# Nanobody substitutions against a DUF1987 domain-containing protein

The target is a DUF1987 domain-containing protein from Bacteroidota.

Target sequence: MEPLYIEGTDESPEIILDKSAGNFEFKGKSLPEDVKAFYNPVLEWLDGYIANPNPDTVVNFRMDYFNSASAKQIMDILTCFEKVYQKGNDVLIRWHFASDDEDMEDAGASYEGIVDLPIELIAY

Starting nanobody, numbered sequentially along the chain: EVQLVESGGGVVQPGGSLRLSCAASGFNLIILFMYWYRQAAGIERELIASIIGGRRTRYVKSVKGRFTISRDNSENTMYLQMNSLRAEDTGLYYCATLTTEPGQFLPEKHWGQGTLVTVSS

Predicted starting complex, target first:
């Protein structure tokens, strides 16, 4: 399964999805003009990952900001990892937030309340 | 460097119980997952139980209901309580961890040296 790498910009996150390295990262800002077009390759990659996942998956989110349209896509991403978890694999979401960013902490806590996934909230 | 030390192995009759321990140590250690694996003679090492943060546990079908994994976060020690032991549970039992350090995203897997469990009539 080929890794997916998307270089971050001022308006879109850096994304690393690498099964063989065990590296799953989402970092930066998310306010792309066409949110569905930006995230569709990510969701397609994740659909392929669900079919044959690693026995353990650690996913790191360090988002500086994301708008409500991106929040819906992040929810879909988390649902993909929830499917991996529900298949009997271990999954941990590491949700990083700046210690002075209560909104980002609250976003992580909200996702934790919605999906059946272990989510760890990590201040930095 | 991360170090894992297993203990508690021994010889037990079928139907008996054993409790295995795994103590983890290291500076700046962040433990993401802890695991028990076992290896019977002539078979590849198999994952039998895992735990995240002392809250979420998973077991393979062959041990579910008989084995219990738990973790004492204050001592970085994981346990495997093994009840109703069977001859097929005989093997070398390994502790493993998936760890990281502050500022690192990519996790690393570490292994103990194993503790022998023998279930004999």
């Amino acid at each position: 399964m080929e890794p997916l790498y998307i270089e971050g910009t001022d308006e879109s996150p850096e994304i690393i999805l690498d099964k063989s390295a065990g590296n799953f990262e989402f970092k930066g800002k998310s306010l792309p003009e066409d949110v569905k077009a930006f995230y569709n390759p990510v969701l397609e990659w994740l659909d392929g990952y669900i079919a044959n996942p690693n026995p353990d998956t650690v996913v790191n989110f360090r988002m500086d900001y994301f708008n409500s349209a991106s929040a819906k896509q992040i929810m879909d991403i988390l649902t993909c990892f929830e499917k991996v978890y529900q298949k009997g694999n271990d999954v941990l979401i590491r949700w990083h937030f700046a210690s002075d960013d209560e909104d980002m902490e609250d976003a992580g806590a909200s996702y934790e309340g919605i999906v059946d996934l272990p989510i760890e909230l990590i201040a930095y | 460097e991360v170090q894992l030390v297993e203990s508690g192995g021994g010889v037990v009759q079928p139907g008996g119980s054993l409790r295995l321990s795994c103590a983890a140590s290291g500076f700046n250690l962040i433990i993401l997952f802890m695991y028990w694996y076992r290896q019977a003679a002539g078979i590849e090492r198999e994952l039998i139980a895992s735990i995240i943060g002392g809250r979420r546990t998973r077991y393979v079908k062959s041990v579910k209901g008989r084995f219990t994994i738990s973790r004492d976060n204050s001592e970085n020690t994981m346990y495997l309580q093994m009840n109703s032991l069977r001859a097929e549970d005989t093997g070398l039992y390994y502790c493993a961890t998936l760890t990281t350090e502050p500022g690192q995203f990519l996790p690393e897997k570490h292994w103990g040296q194993g503790t022998l469990v023998t279930v004999s009539s």

All structures here are computed models, and the binding outcomes are predicted from them rather than measured.

## L98F

Leu98, in the binder's CDR3 loop, only grazes target Asp56 and Val58. What happens when it becomes phenylalanine?

Result: The mutant ranks worse, and the starting design remains the current lead. Its position on the target is uncertain, but the rigid ring may fit this space less well than leucine.

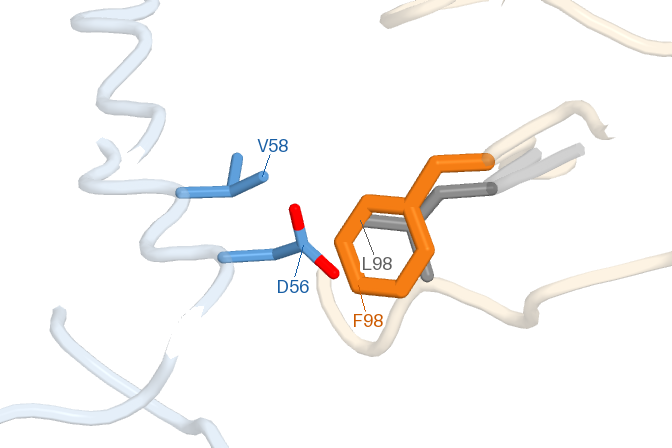
L98F near target Asp56 and Val58, with the old side chain gray, the new one orange and target residues blue. Throughout, dashed lines are the polar contacts of just the one model drawn; the text follows the consensus of the predictions, so the two can differ.

## R56Y + Q104S

Binder Arg56 in CDR2 hydrogen-bonds to target Tyr85, forms a salt bridge with Asp116 and lies against Leu117 and Pro118. Binder Gln104 in CDR3 brushes target Arg94. How do tyrosine and serine compare?

Result: The pair is expected to enhance affinity and is carried forward. Tyr56 keeps only the contact with target Pro118, while Ser104 still brushes target Arg94. Binder Ile52 gains contact with target Asp90, but binder Arg58 loses its salt bridge to that residue, and binder Phe105 and Pro107 leave target Lys27 and Val58, respectively. Aromatic rings often sit well on proline, which may help, though neither substitution is tested alone.

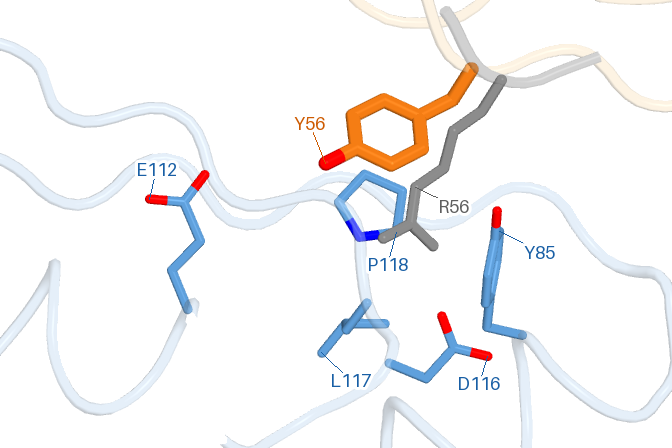
R56Y among target Tyr85, Asp116, Leu117 and Pro118.

## F33Y + T100D

Binder Phe33 in CDR1 rests on target Asp56, Val58, Asp90, Val91 and Leu92, while binder Thr100 in CDR3 just reaches target Arg94. What follows from tyrosine at 33 and aspartate at 100?

Result: This mutant ranks far worse than the current lead and cannot be placed reliably. Burying a hydroxyl at 33 may be costly, but this comparison cannot separate the substitutions.

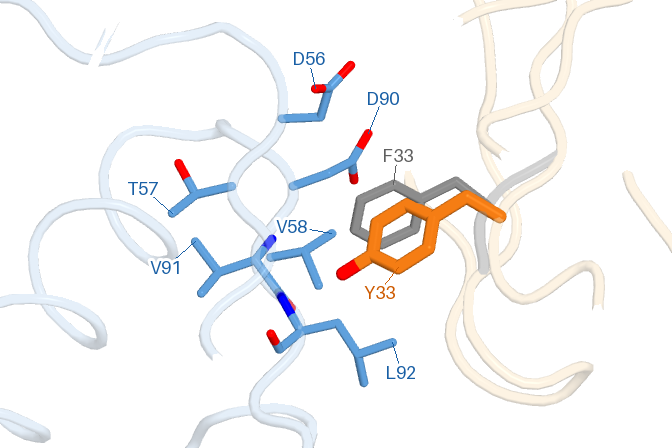
F33Y laid onto the earlier design's pose, near target Asp56, Val58, Asp90 and Leu92.

## I52L + R58G + L98W

In CDR2, binder Ile52 contacts target Asp90, Leu92 and Pro118, and binder Arg58 lies against target Tyr85 and Gly88, hydrogen-bonding to the former. Binder Leu98 meets target Asp56. How do leucine, glycine and tryptophan fare in their places?

Result: Together they are predicted to destabilize the complex greatly, leaving no dependable model of it. Glycine cannot supply arginine's side-chain bonds and tryptophan adds considerable bulk, but the share of each substitution is unknown.

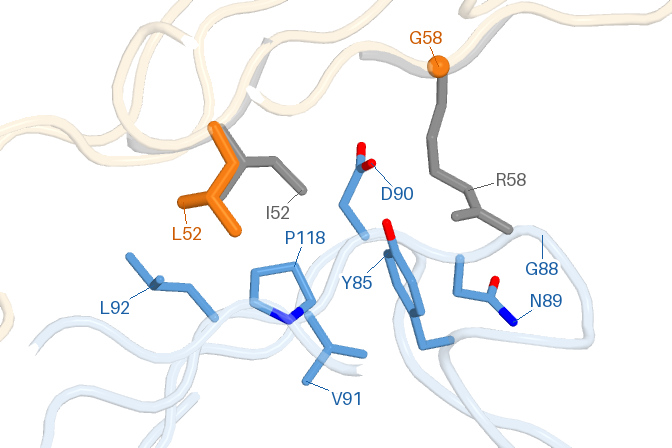
I52L and R58G overlaid on the earlier design's pose, with target Tyr85, Gly88, Asp90 and Pro118.

## F33N + I52M + Y56A

Binder Phe33 and Ile52 share target Asp90 and Leu92, and binder Ile52 and Tyr56 both touch target Pro118. What if positions 33, 52 and 56 become asparagine, methionine and alanine?

Result: Affinity is expected to fall sharply, and the binding geometry is unresolved. Removing both aromatic rings probably sacrifices nonpolar packing, although methionine could also contribute.

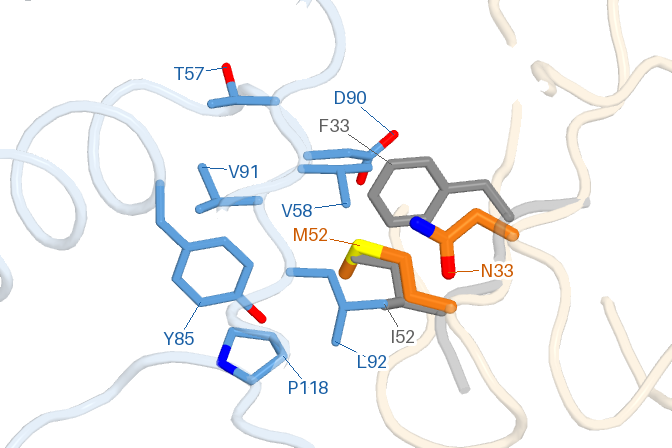
I52M and F33N superimposed on the earlier design's pose, beside target Val58, Asp90, Leu92 and Pro118.

## F105I

Binder Phe105 in CDR3 lies across Glu25, Asn60, Arg62 and His96 on the target's strands. What does isoleucine do here?

Result: It ranks far worse, with no trustworthy placement. These polar target side chains offer flat faces and short carbon stretches, which likely suit a broad aromatic ring better than a branched aliphatic group.

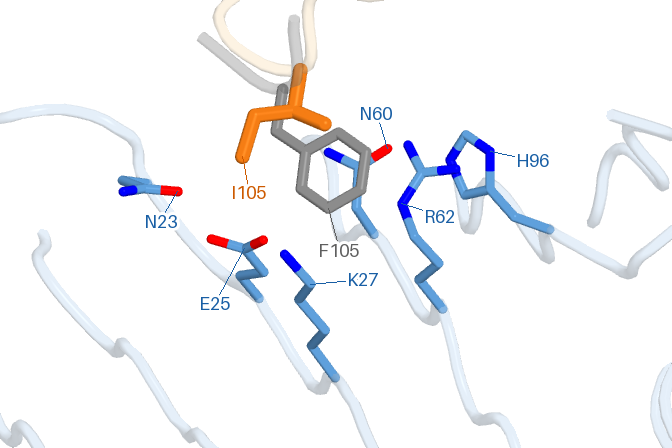
F105I facing target Glu25, Asn60, Arg62 and His96.

## F33Y

Binder Phe33 covers the target patch of Asp56, Val58, Asp90, Val91 and Leu92. What is the effect of tyrosine by itself?

Result: The added hydroxyl alone is predicted to destabilize the complex severely, and no clear binding mode emerges. It may crowd the patch or be buried without a good partner. This would be enough to account for F33Y + T100D, leaving the effect of that aspartate unknown.

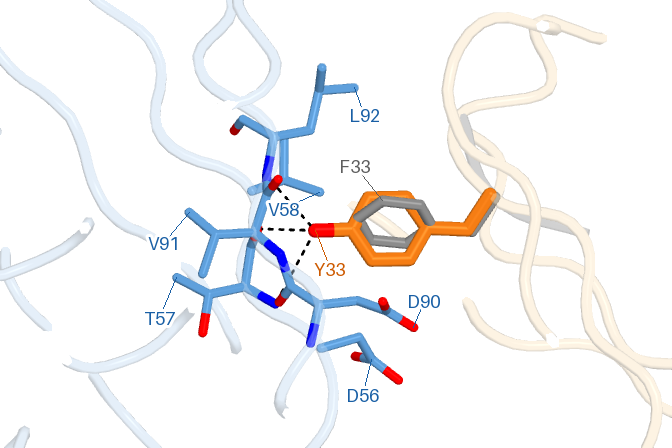
F33Y beside target Asp56, Val58, Asp90, Val91 and Leu92.

## L32W + F105L

Binder Leu32 in CDR1 nestles against target Val58, Leu92 and Arg94, and binder Phe105 spans target Glu25, Asn60, Arg62 and His96. How does the design respond to tryptophan at 32 and leucine at 105?

Result: It ranks far worse than the current lead, and its contacts cannot be read reliably. Losing the ring at 105 is a plausible cause, as with F105I, and tryptophan may also be too large for position 32.

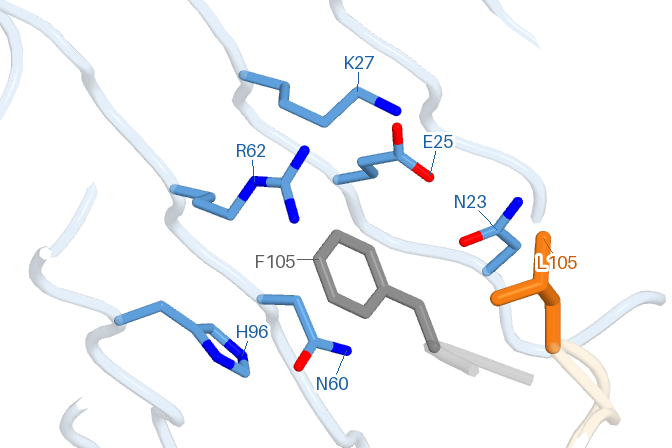
F105L placed on the earlier design's pose, near target Glu25, Asn60, Arg62 and His96.

## G53L

Binder Gly53 in CDR2 has no side chain and no consistent contact with the target. What comes of placing leucine there?

Result: The substitution is predicted to stabilize the complex and joins the current lead. Leu53 reaches target Leu92 and Glu120, and binder Arg58 regains its salt bridge with target Asp90. The new side chain probably fills vacant space, extending the nonpolar cover over target Leu92.

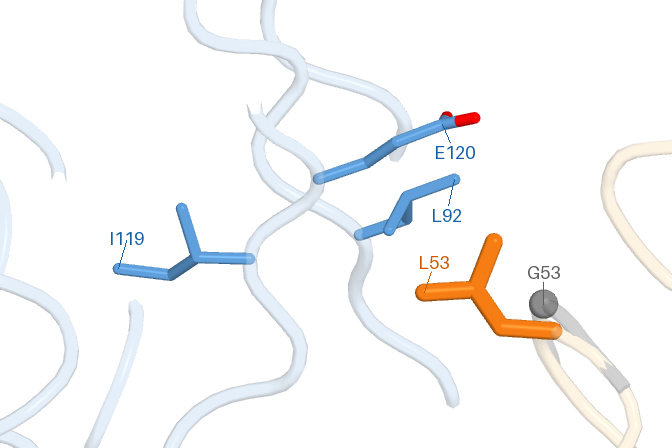
G53L next to target Leu92, Ile119 and Glu120.

## I52S + R58I

Binder Ile52 sits against target Asp90, Leu92 and Pro118. Binder Arg58 hydrogen-bonds to the backbone of target Tyr85, touches Gly88 and pairs with Asp90. What happens with serine at 52 and isoleucine at 58?

Result: A large reduction in affinity is expected, and the model gives no firm orientation. Serine offers little nonpolar surface, and isoleucine cannot make arginine's polar bonds, so either could be responsible.

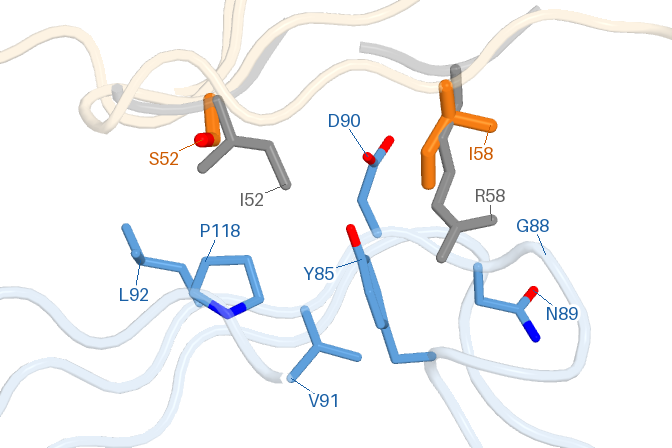
R58I and I52S with target Tyr85, Gly88, Asp90, Leu92 and Pro118.

## K109Q

Binder Lys109 in CDR3 forms a salt bridge with target Asp56. How does neutral glutamine compare?

Result: The mutant ranks about the same, and the current lead keeps lysine. Gln109 makes no lasting target contact, suggesting that the bridge adds little, perhaps because water competes for both charges.

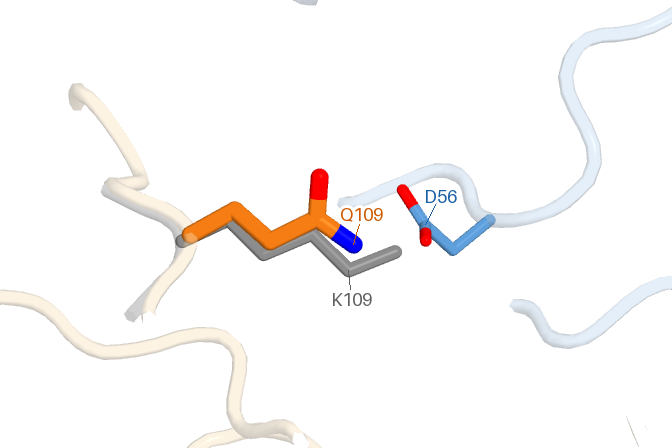
K109Q near target Asp56.

## L32Y + I52L

Binder Leu32 touches target Val58, Leu92 and Arg94, while binder Ile52 meets target Asp90, Leu92 and Pro118. Where does a mutant with tyrosine at 32 and leucine at 52 rank?

Result: It ranks far worse and has no convincing docked arrangement. Position 32 may lack room for a ring, or 52 may need isoleucine's branching. Both ideas fit earlier mutants, but neither is isolated.

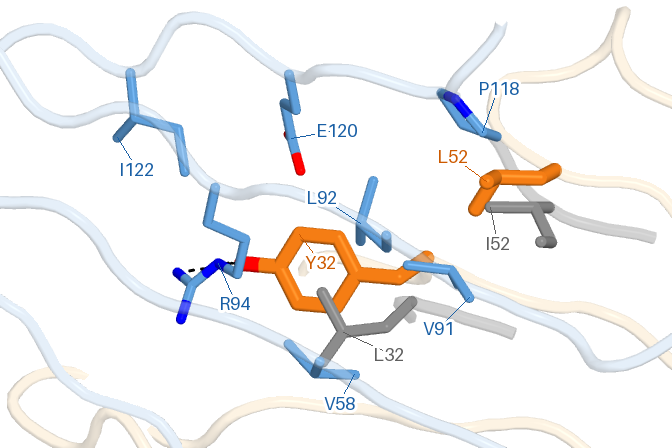
L32Y and I52L around target Val58, Leu92, Arg94 and Pro118.

## T100S

Binder Thr100 makes glancing contact with target Arg94. What is the effect of serine, which lacks threonine's methyl group?

Result: Serine is expected to reduce affinity, so threonine stays. Ser100 grazes the same target arginine, and the contacts do not explain the difference.

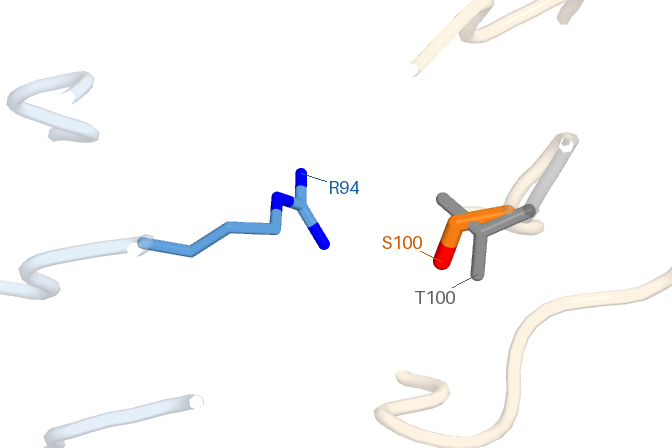
T100S beside target Arg94.

## F33I + Y56H + T100E

Binder Phe33 covers target Asp56, Val58, Asp90, Val91 and Leu92, binder Tyr56 rests on target Pro118, and binder Thr100 skims target Arg94. What do isoleucine, histidine and glutamate do together?

Result: The mutant ranks better and becomes the current lead. Glu100 forms a salt bridge with target Arg94, His56 stays on target Pro118, and Ile33 only brushes target Asp56 and Asp90. Binder Leu53 also reaches target Pro118, while binder Phe105 loses its backbone hydrogen bond to target Asn60 and its contact with Arg62. The new charge pair is a plausible source of the gain, though it is not tested separately. Position 33 evidently can do without a ring in this setting.

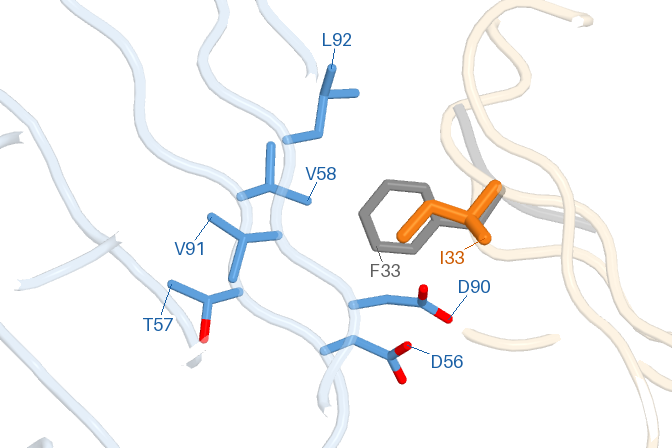
F33I with target Asp56, Val58, Asp90 and Leu92.

## L98K

Binder Leu98 lies against target Asp56. What happens when it becomes a positively charged lysine?

Result: The substitution is predicted to destabilize the complex strongly. Yet Lys98 forms a salt bridge with target Asp56, and binder Phe105 and Pro107 regain target Arg62 and Val58, respectively. These contacts do not explain the outcome. Stripping water from a partly buried charge may cost more than the bridge returns.

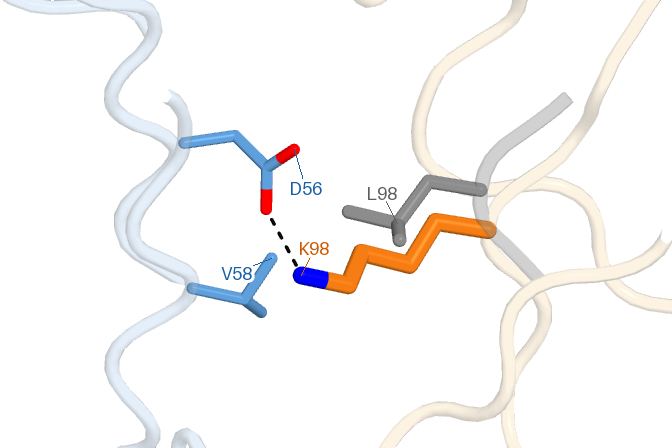
L98K near target Asp56 and Val58.

## R55G

Binder Arg55 in CDR2 makes a salt bridge with Glu112 on a target helix. How does the design fare with glycine there?

Result: It ranks far worse than the current lead, and its placement becomes uncertain. The lost charge pair is a likely cause, and glycine may also loosen the loop.

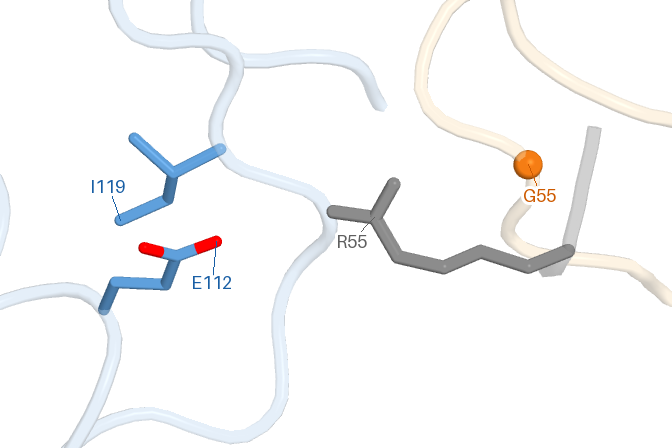
R55G beside target Glu112 and Ile119.

## H56Y + P107T

Binder His56 contacts target Pro118, and binder Pro107 in CDR3 now touches target Gly22. What follows from tyrosine at 56 and threonine at 107?

Result: The pair is expected to enhance affinity, and both enter the current lead. Tyr56 rests on target Pro118, Thr107 has no persistent target contact, and binder Phe105 recovers target Arg62. The larger ring may cover the proline better, or replacing binder Pro107 may let CDR3 settle differently.

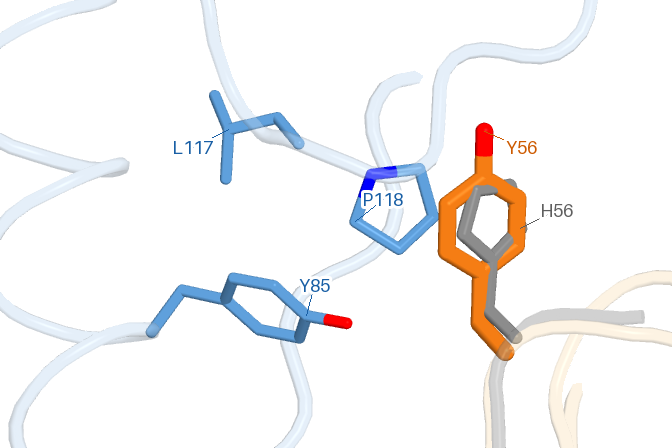
H56Y with target Tyr85, Leu117 and Pro118.

## I52Q + R55K

Binder Ile52 contacts target Asp90, Leu92 and Pro118, and binder Arg55 pairs with target Glu112. How do glutamine and lysine compare?

Result: The mutant ranks worse and is set aside. Gln52 hydrogen-bonds to the backbone of target Val91 and keeps Pro118, but leaves Asp90 and Leu92. Lys55 makes no regular target contact despite its charge. Reduced packing, lysine's shorter reach or both may be responsible.

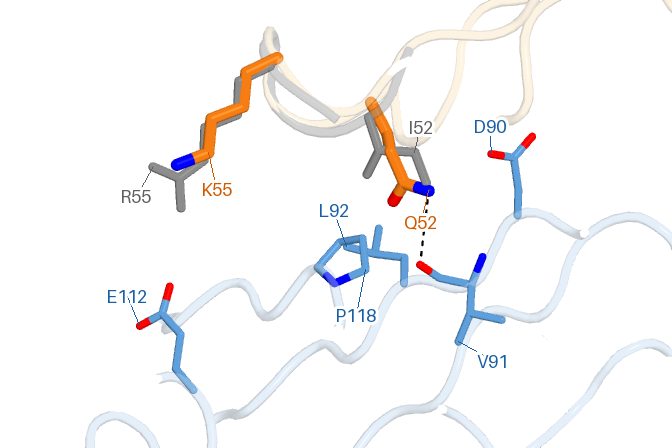
I52Q and R55K among target Asp90, Val91, Leu92, Glu112 and Pro118.

## What does this target want from a binder?

The best design overall carries F33I + G53L + R56Y + T100E + Q104S + P107T. It ranks far better than the start, and its interface is modeled with confidence.

Final sequence: EVQLVESGGGVVQPGGSLRLSCAASGFNLIILIMYWYRQAAGIERELIASIILGRYTRYVKSVKGRFTISRDNSENTMYLQMNSLRAEDTGLYYCATLTEEPGSFLTEKHWGQGTLVTVSS

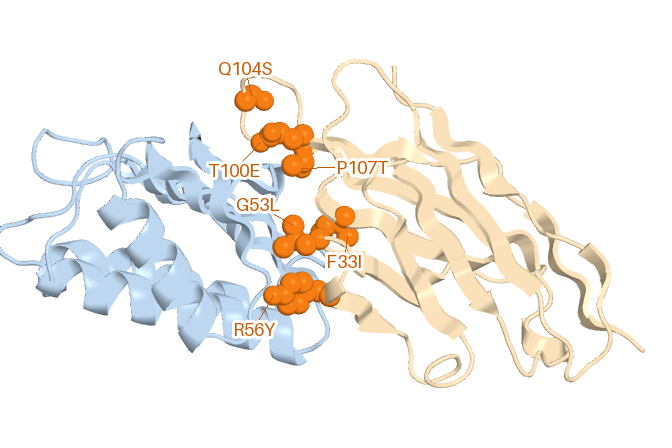
The final complex, with the target pale blue, the binder pale orange and side chains that differ from the start as orange spheres.

The predictions favor medium-sized aliphatic side chains around target Leu92, supplied by binder Leu32, Ile52 and Leu53. They also favor an aromatic ring at binder 105, across target Glu25, Asn60, Arg62 and His96. Tyrosine and histidine at binder 56 both rest on target Pro118, with tyrosine in the best design.

Polar partners complete the modeled interface. Binder Arg55 pairs with target Glu112, binder Glu100 pairs with target Arg94, and binder Arg58 hydrogen-bonds to the target backbone at Tyr85 and Asn89. Of these, only Arg55 is supported by a single-substitution comparison. Binder Tyr35 and Ser50 hydrogen-bond to target Asp56 and Asp90, respectively, but are never varied, while the charge at binder 109 appears dispensable.

In the binder, the predictions argue against tyrosine at 33, glycine at 55, phenylalanine or lysine at 98, serine at 100 and isoleucine at 105. Large rings at 32 and replacements for Ile52 or Arg58 also look unfavorable, though only combined substitutions test them. A new salt bridge does not ensure better predicted affinity, since the charged side chain must also suit its surroundings.